The starting design was a nanobody (VHH) of 121 residues, modelled against a bacterial YCII-related domain-containing protein.

Target sequence: MNDSLPFYLVLAMRTPDFQPEAGVAHQAFLQDLIEQGLLELTGPFTDGSGGAYILRTTDIETATKIAHNDPLHITGSSTLTVHEWRAHRPRAGE

Starting nanobody sequence: QVQLVESGGGLVQPGGSLRLSCAASGFTFSDYIMTWVRQAPGKGPEWIATIIDGGRIYYADSTKGRFTISRDNAKNTLYLQMTSLKPEDTALYYCARVDSDEPRIRNFKYRGPGTQVTVSS

All structures were computed, so every effect on binding described here is a prediction and not a measurement. Residues are numbered sequentially along each chain, without an antibody numbering scheme.

The nanobody met a largely helical site with its framework, CDR2 and CDR3. In the framework, Trp47 lay against target Glu21, Ala25 and Thr75. In CDR2, Thr50 touched target Ile74, Ile52 and Asp53 rested on target Asn69, and Arg56 formed a salt bridge with target Asp32. Binder Tyr58 hydrogen-bonded to the same aspartate. CDR3 ran along target His68 and the stretch from His73 to Gly76, and its Arg106 paired with target Asp17.

## Round 1: Thr50→Tyr

The CDR2 replacement Thr50→Tyr was predicted to diminish binding relative to the starting design, which served as the initial baseline. Threonine had sat against target Ile74, whereas the tyrosine variant could not be placed reliably. A large aromatic ring probably did not fit the space occupied by the short threonine, which was kept.

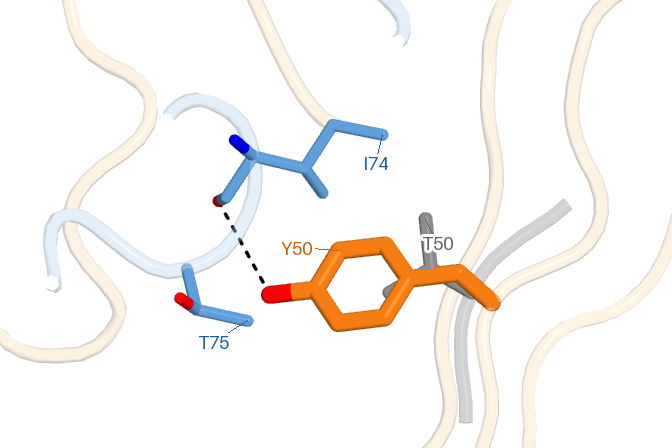
Binder Thr50→Tyr beside target Ile74 and Thr75, with the old side chain in gray, the new one in orange and target residues in blue. Throughout, dashed lines are the polar contacts of just the one model drawn; the text goes by what most predictions agree on, which may be fewer bonds.

## Round 2: Arg56→Phe

With Arg56→Phe in CDR2, the modelled interface deteriorated sharply. Arginine had supplied a positive partner for target Asp32, and phenylalanine can offer a carboxylate neither a charge nor a conventional hydrogen bond. No dependable pose emerged, so loss of the salt bridge was only the likely explanation. The baseline stood.

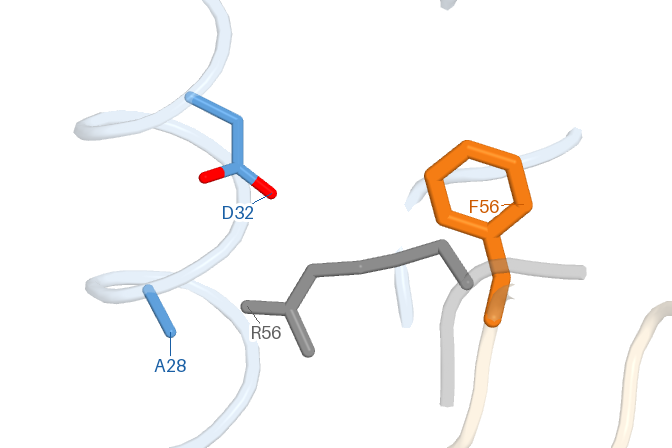
Binder Arg56→Phe with target Ala28 and Asp32.

## Round 3: Arg104→Ala

Arg104→Ala, in CDR3, made the modelled interaction stronger. Arginine had leaned on target Gly76, while alanine only grazed target Ile74, Thr75 and Gly76. Elsewhere, binder Ile33 came against target Asn69 and binder Arg56 added close packing with target Asp32, although binder Pro103 lost its contact with target Gly76. Since alanine itself touched so little, removing bulk may have let the surrounding residues settle better. The Ala104 variant became the baseline.

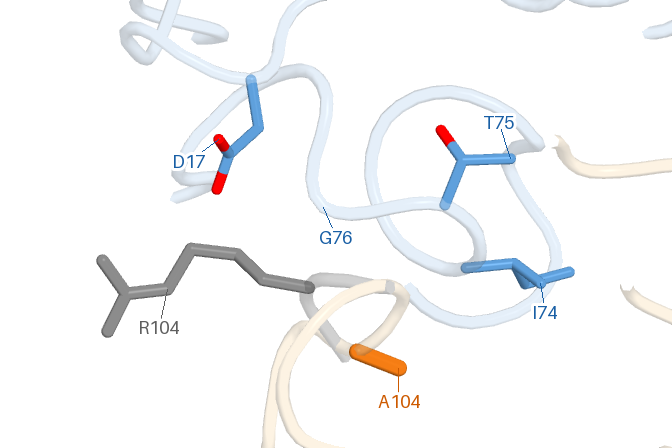
Binder Arg104→Ala with target Asp17, Ile74, Thr75 and Gly76.

## Round 4: Arg106→Asn

Arg106→Asn in CDR3 was far inferior to the baseline by the score. Arginine had both rested against target Asp17 and formed a salt bridge with it; the variant's position on the target was uncertain. Asparagine is polar but short and neutral, and presumably could not stand in for that ion pair. Arginine was retained.

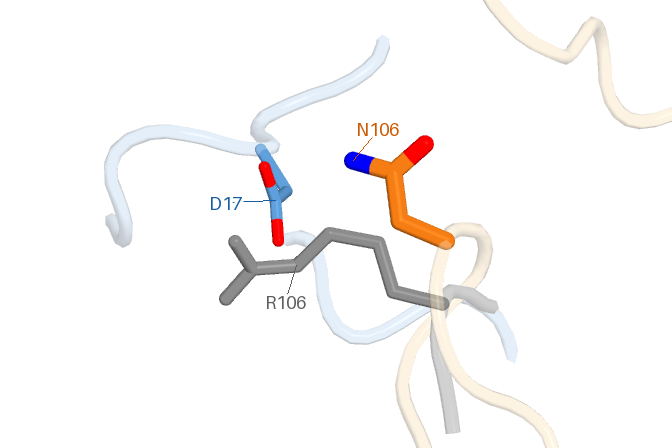
Binder Arg106→Asn with target Asp17.

## Round 5: Tyr58→Glu

The modelled interaction became much weaker with Tyr58→Glu in CDR2, and the replacement was discarded. The tyrosine ring had nestled among target Ala25, Ala28, Phe29 and Pro71, with a hydrogen bond to target Asp32. The variant gave no trustworthy pose. Glutamate would bring a charge onto a nonpolar patch and close to another carboxylate, both plausible penalties.

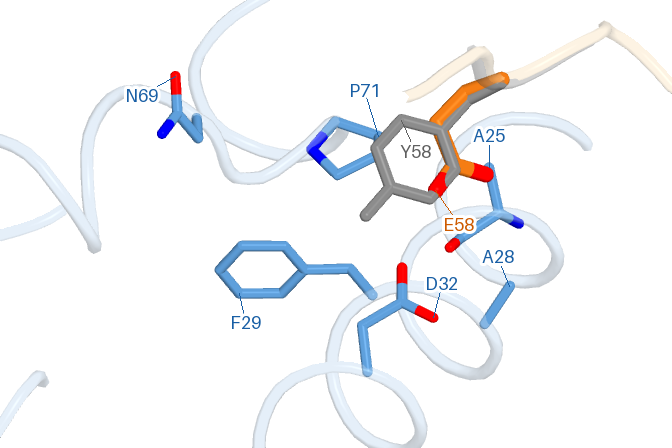
Binder Tyr58→Glu, laid onto the earlier design's pose, with target Ala25, Ala28, Phe29, Asp32, Asn69 and Pro71.

## Round 6: Tyr58→Trp

Tyr58→Trp was predicted to diminish binding greatly. Although the side chain remained aromatic, no convincing arrangement replaced tyrosine's fit near target Phe29 and Pro71. The indole is wider and holds its hydrogen-bond donor in a different place, which suggested that ring shape, the hydroxyl's reach to target Asp32, or both mattered. The baseline kept tyrosine.

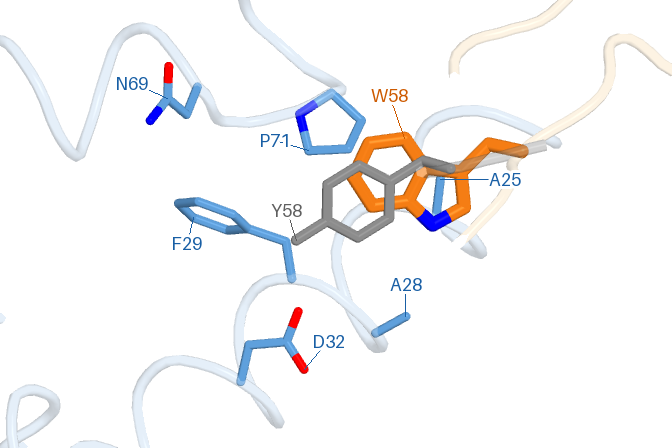
Binder Tyr58→Trp with target Ala25, Ala28, Phe29, Asp32, Asn69 and Pro71.

## Round 7: Ala104→Leu

After Ala104→Leu in CDR3, the modelled interface deteriorated. Leucine pressed against target Gly76, much as the original arginine had, where alanine had only brushed the surface. Both larger residues fared worse than alanine despite making more contact, which pointed to bulk, more than charge, as the liability here. Alanine stayed.

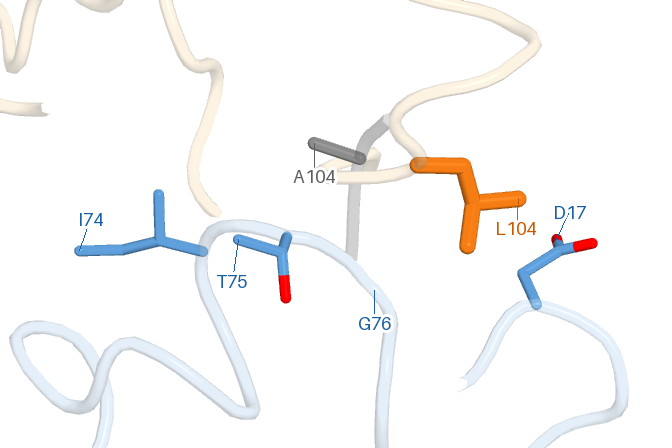
Binder Ala104→Leu with target Asp17, Ile74, Thr75 and Gly76.

## Round 8: Tyr58→Gly

Tyr58→Gly left the modelled interaction far weaker and was not adopted. Removing the side chain took away both the ring that covered the target's nonpolar patch and the hydroxyl that bonded to target Asp32, and the complex could not be modelled with confidence. Together with the glutamate and tryptophan results, this implied a site closely matched to tyrosine.

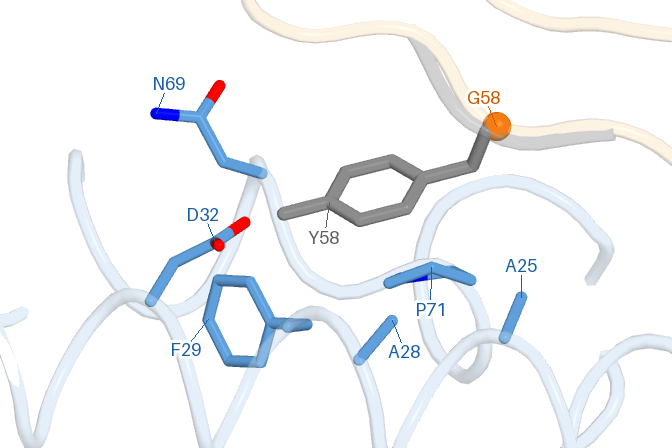
Binder Tyr58→Gly, superimposed on the earlier design's pose, with target Ala25, Ala28, Phe29, Asp32, Asn69 and Pro71.

## Round 9: Ile33→Tyr

Ile33→Tyr, in CDR1, left predicted binding about the same. Isoleucine had touched target Asn69 and Ile74; tyrosine stayed against Asn69 and hydrogen-bonded to it but gave up Ile74. Binder Asp61 and Ile105 gained contacts with target Val24 and Gln19, respectively, while binder Asp53 and Arg56 lost packing against target Asn69 and Asp32. The gains and losses apparently cancelled, and the baseline was unchanged.

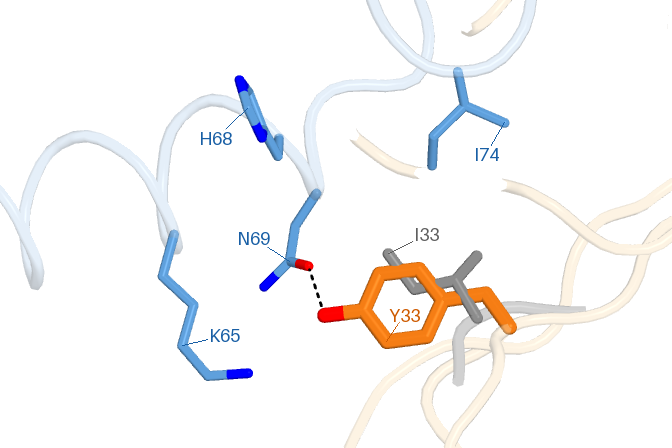
Binder Ile33→Tyr with target Lys65, His68, Asn69 and Ile74.

## Round 10: Asp53→Gln

By the score, the CDR2 replacement Asp53→Gln was inferior, so aspartate was kept. Aspartate had rested on target Asn69, which glutamine scarcely reached, while binder Asp61 gained packing against target Glu21. These contacts did not fully explain the result, because the same Asn69 contact had disappeared in the previous round at no net cost.

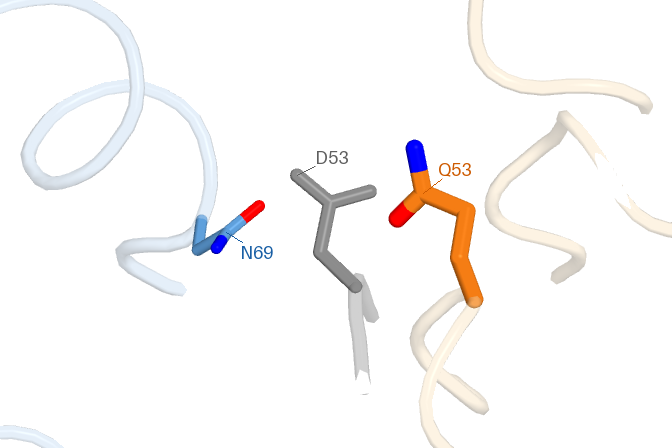
Binder Asp53→Gln with target Asn69.

## Round 11: Arg56→Glu

Arg56→Glu caused a large deterioration of the modelled interface. Arginine had lain against target Asp32 in a salt bridge, and the glutamate variant found no reliable placement. Reversing the charge would be expected to turn that attraction into repulsion between two carboxylates. The replacement was dropped.

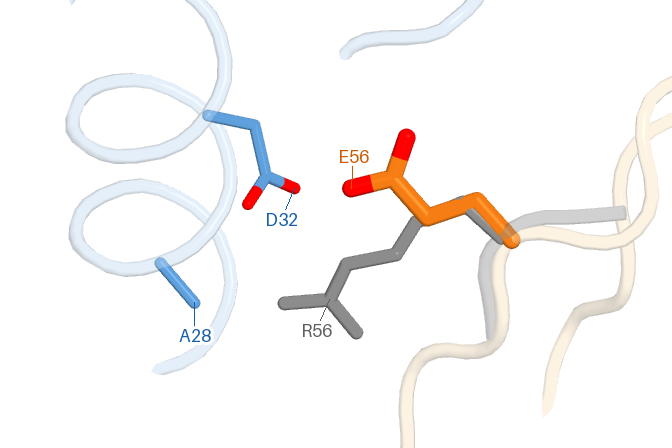
Binder Arg56→Glu, laid onto the earlier design's pose, with target Ala28 and Asp32.

## Round 12: Arg106→Lys

With Arg106→Lys, the modelled interaction was essentially unchanged. Lysine preserved both the packing and the salt bridge with target Asp17, although binder Asp53 slipped off target Asn69. A positive charge on a long side chain therefore seemed sufficient, without arginine's particular guanidinium group. As lysine brought no advantage, arginine remained in the baseline.

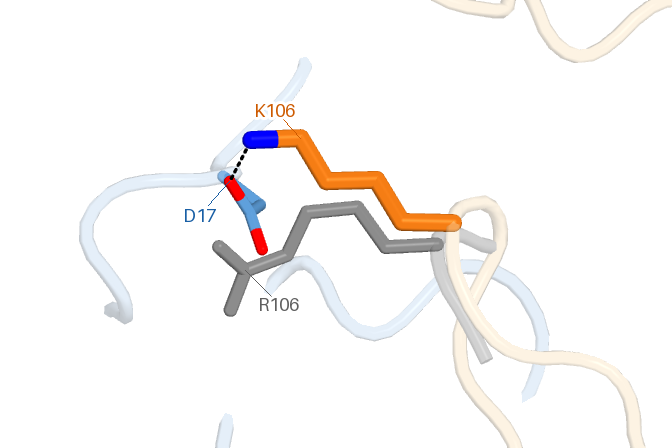
Binder Arg106→Lys with target Asp17.

## Round 13: Arg106→Leu

Arg106→Leu was predicted to diminish binding severely and was set aside. Leucine could not reproduce the ion pair with target Asp17, and its pose was left in doubt. Polar and nonpolar neutral residues had now both fared badly where lysine was tolerated, strengthening the inference that this position needed a positive charge.

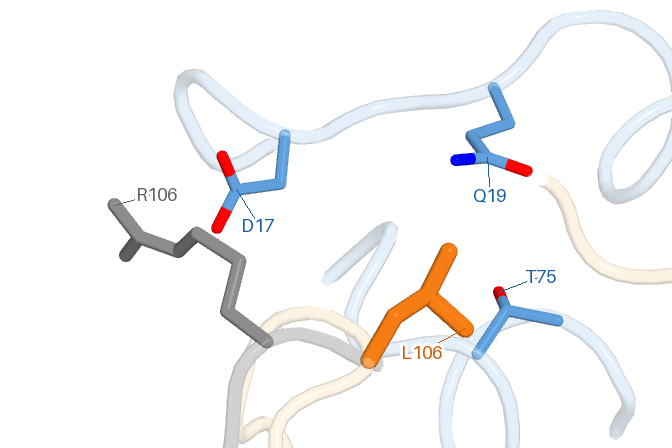
Binder Arg106→Leu, superimposed on the earlier design's pose, with target Asp17, Gln19 and Thr75.

## Round 14: Arg56→Met

The modelled interaction got weaker with Arg56→Met. Methionine still lay against target Asp32 but made no salt bridge. The decline was smaller than with phenylalanine or glutamate, perhaps because a flexible, unbranched, neutral chain can mimic arginine's aliphatic stem. Shape and charge thus both appeared to contribute, and arginine was retained.

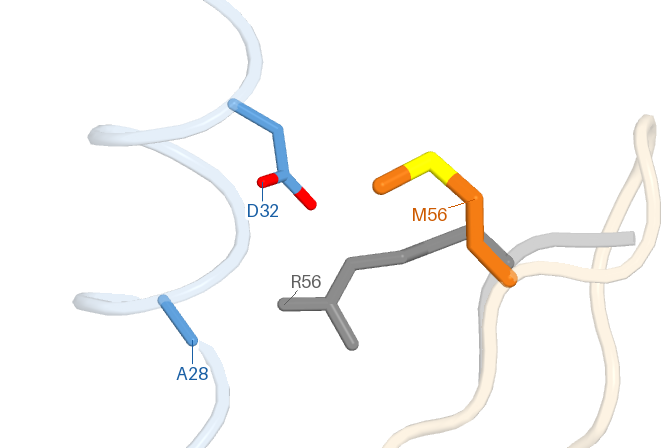
Binder Arg56→Met with target Ala28 and Asp32.

## Round 15: Glu102→His

Glu102→His in CDR3 was on a par with the baseline and was not carried forward. Neither side chain made a persistent contact with the target. Nearby, binder Pro103 gained a hydrogen bond between its backbone and that of target Gly76, while binder Ser100 lost a backbone hydrogen bond with target His73, possibly an even exchange.

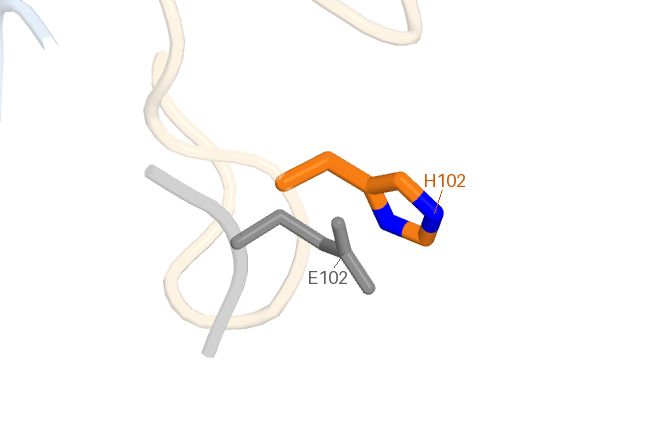
Binder Glu102→His, with no target residue close enough to be drawn.

## Round 16: Ile52→Leu

Ile52→Leu in CDR2 was predicted to boost binding. Leucine rested on target Asn69 just as isoleucine had, and binder Ile33 and Asp53 both lost their contacts with that residue. The contacts did not account for the gain, although moving the side-chain branch away from the backbone may have eased the local fit. Leu52 joined Ala104 in the baseline.

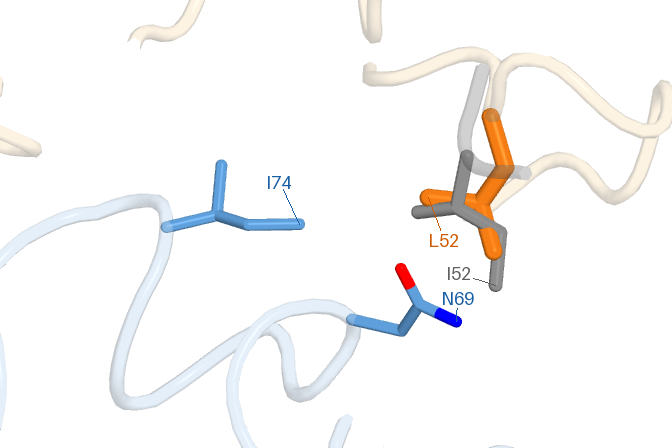
Binder Ile52→Leu with target Asn69 and Ile74.

## Round 17: Ala104→Gly

With Ala104→Gly, the modelled interface improved greatly. In this baseline alanine had only skimmed target Gly76, whereas glycine formed a hydrogen bond between its own backbone and that of target Ile74. Binder Ile105 also gained packing against target Thr75, and binder Asp61 against target Val24.

Glycine lacks a side chain and permits backbone angles that other residues disfavor, either of which could have let the loop approach more closely. This reading fitted the whole series, in which glycine surpassed alanine and alanine surpassed both arginine and leucine. The baseline now carried Leu52 and Gly104.

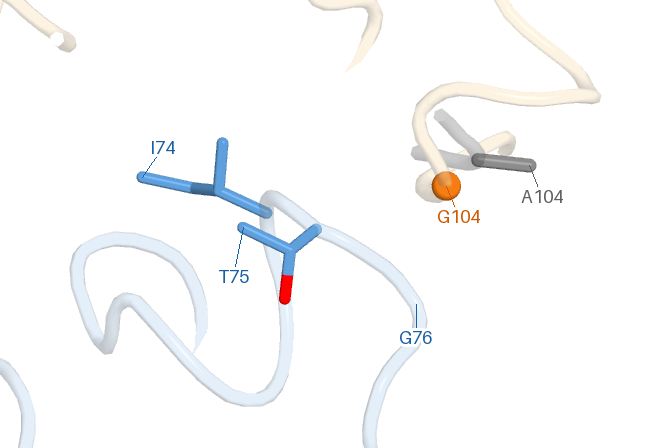
Binder Ala104→Gly with target Ile74, Thr75 and Gly76.

## Round 18: Asp101→Glu

Asp101→Glu in CDR3 made no appreciable difference to predicted binding. Aspartate had no lasting contact with the target, and the longer glutamate only just reached target His68. Such a glancing touch, with the charge conserved, presumably added little. Aspartate was kept.

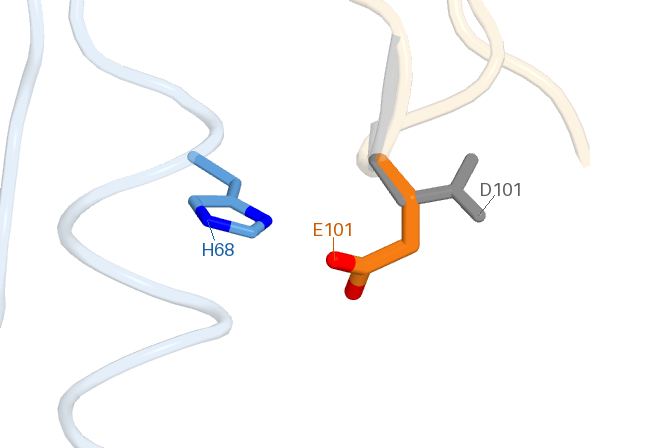
Binder Asp101→Glu with target His68.

## Round 19: Glu102→Arg

Glu102→Arg was comparable to the baseline by the score and was not adopted. Neither residue engaged the target consistently, although binder Pro45 lost a backbone hydrogen bond with target Gln19. Tolerance of both histidine and a full charge reversal suggested that this side chain lay outside the working interface.

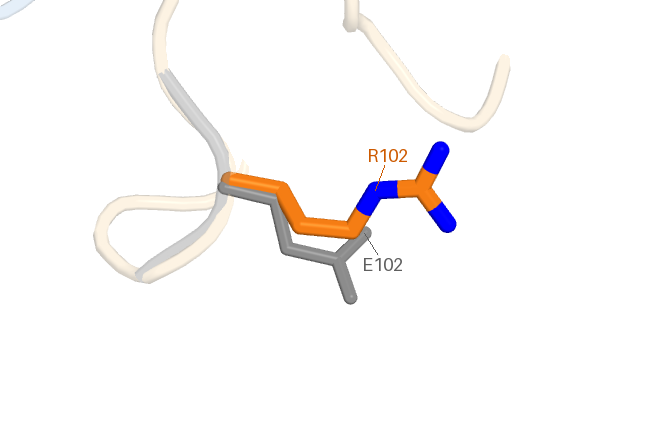
Binder Glu102→Arg, with no target residue near enough to be shown.

## The final design and the target's preferences

The best design overall carried Ile52→Leu + Arg104→Gly, the latter reached by way of alanine. It was far superior to the starting design by the score, and its interface was predicted with confidence.

Final nanobody sequence: QVQLVESGGGLVQPGGSLRLSCAASGFTFSDYIMTWVRQAPGKGPEWIATILDGGRIYYADSTKGRFTISRDNAKNTLYLQMTSLKPEDTALYYCARVDSDEPGIRNFKYRGPGTQVTVSS

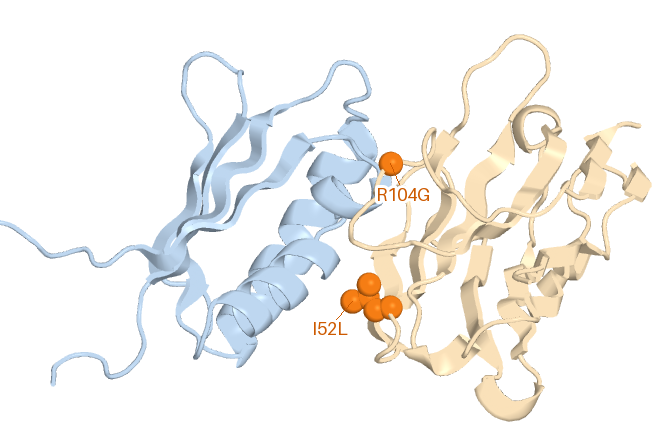
The whole final complex, with the target in pale blue, the binder in pale orange and the side chains that differ from the start as orange spheres.

The predictions favored a binder that met two target aspartates with long, positive side chains: arginine at position 56 for Asp32, and arginine or lysine at 106 for Asp17. They also favored tyrosine at binder position 58, covering target Ala28, Phe29 and Pro71 while hydrogen-bonding to Asp32. Glycine was preferred at binder position 104, where it and Ile105 bonded backbone to backbone with target Ile74 and Thr75. Leucine was preferred over isoleucine at binder position 52, beside target Asn69.

In the final model, binder Ile33, Thr50, Val98, Pro103 and Phe108 clustered around target Ile74, and framework Trp47 lay across target Glu21, Ala22, Ala25 and Thr75, although most of these binder positions were never varied. Binder positions 101 and 102 tolerated the replacements tried but gained nothing from them. On the binder, the predictions argued against neutral residues at 56 or 106, an acidic residue at 56, departures from tyrosine at 58, a large ring at 50, glutamine at 53 and side-chain bulk at 104.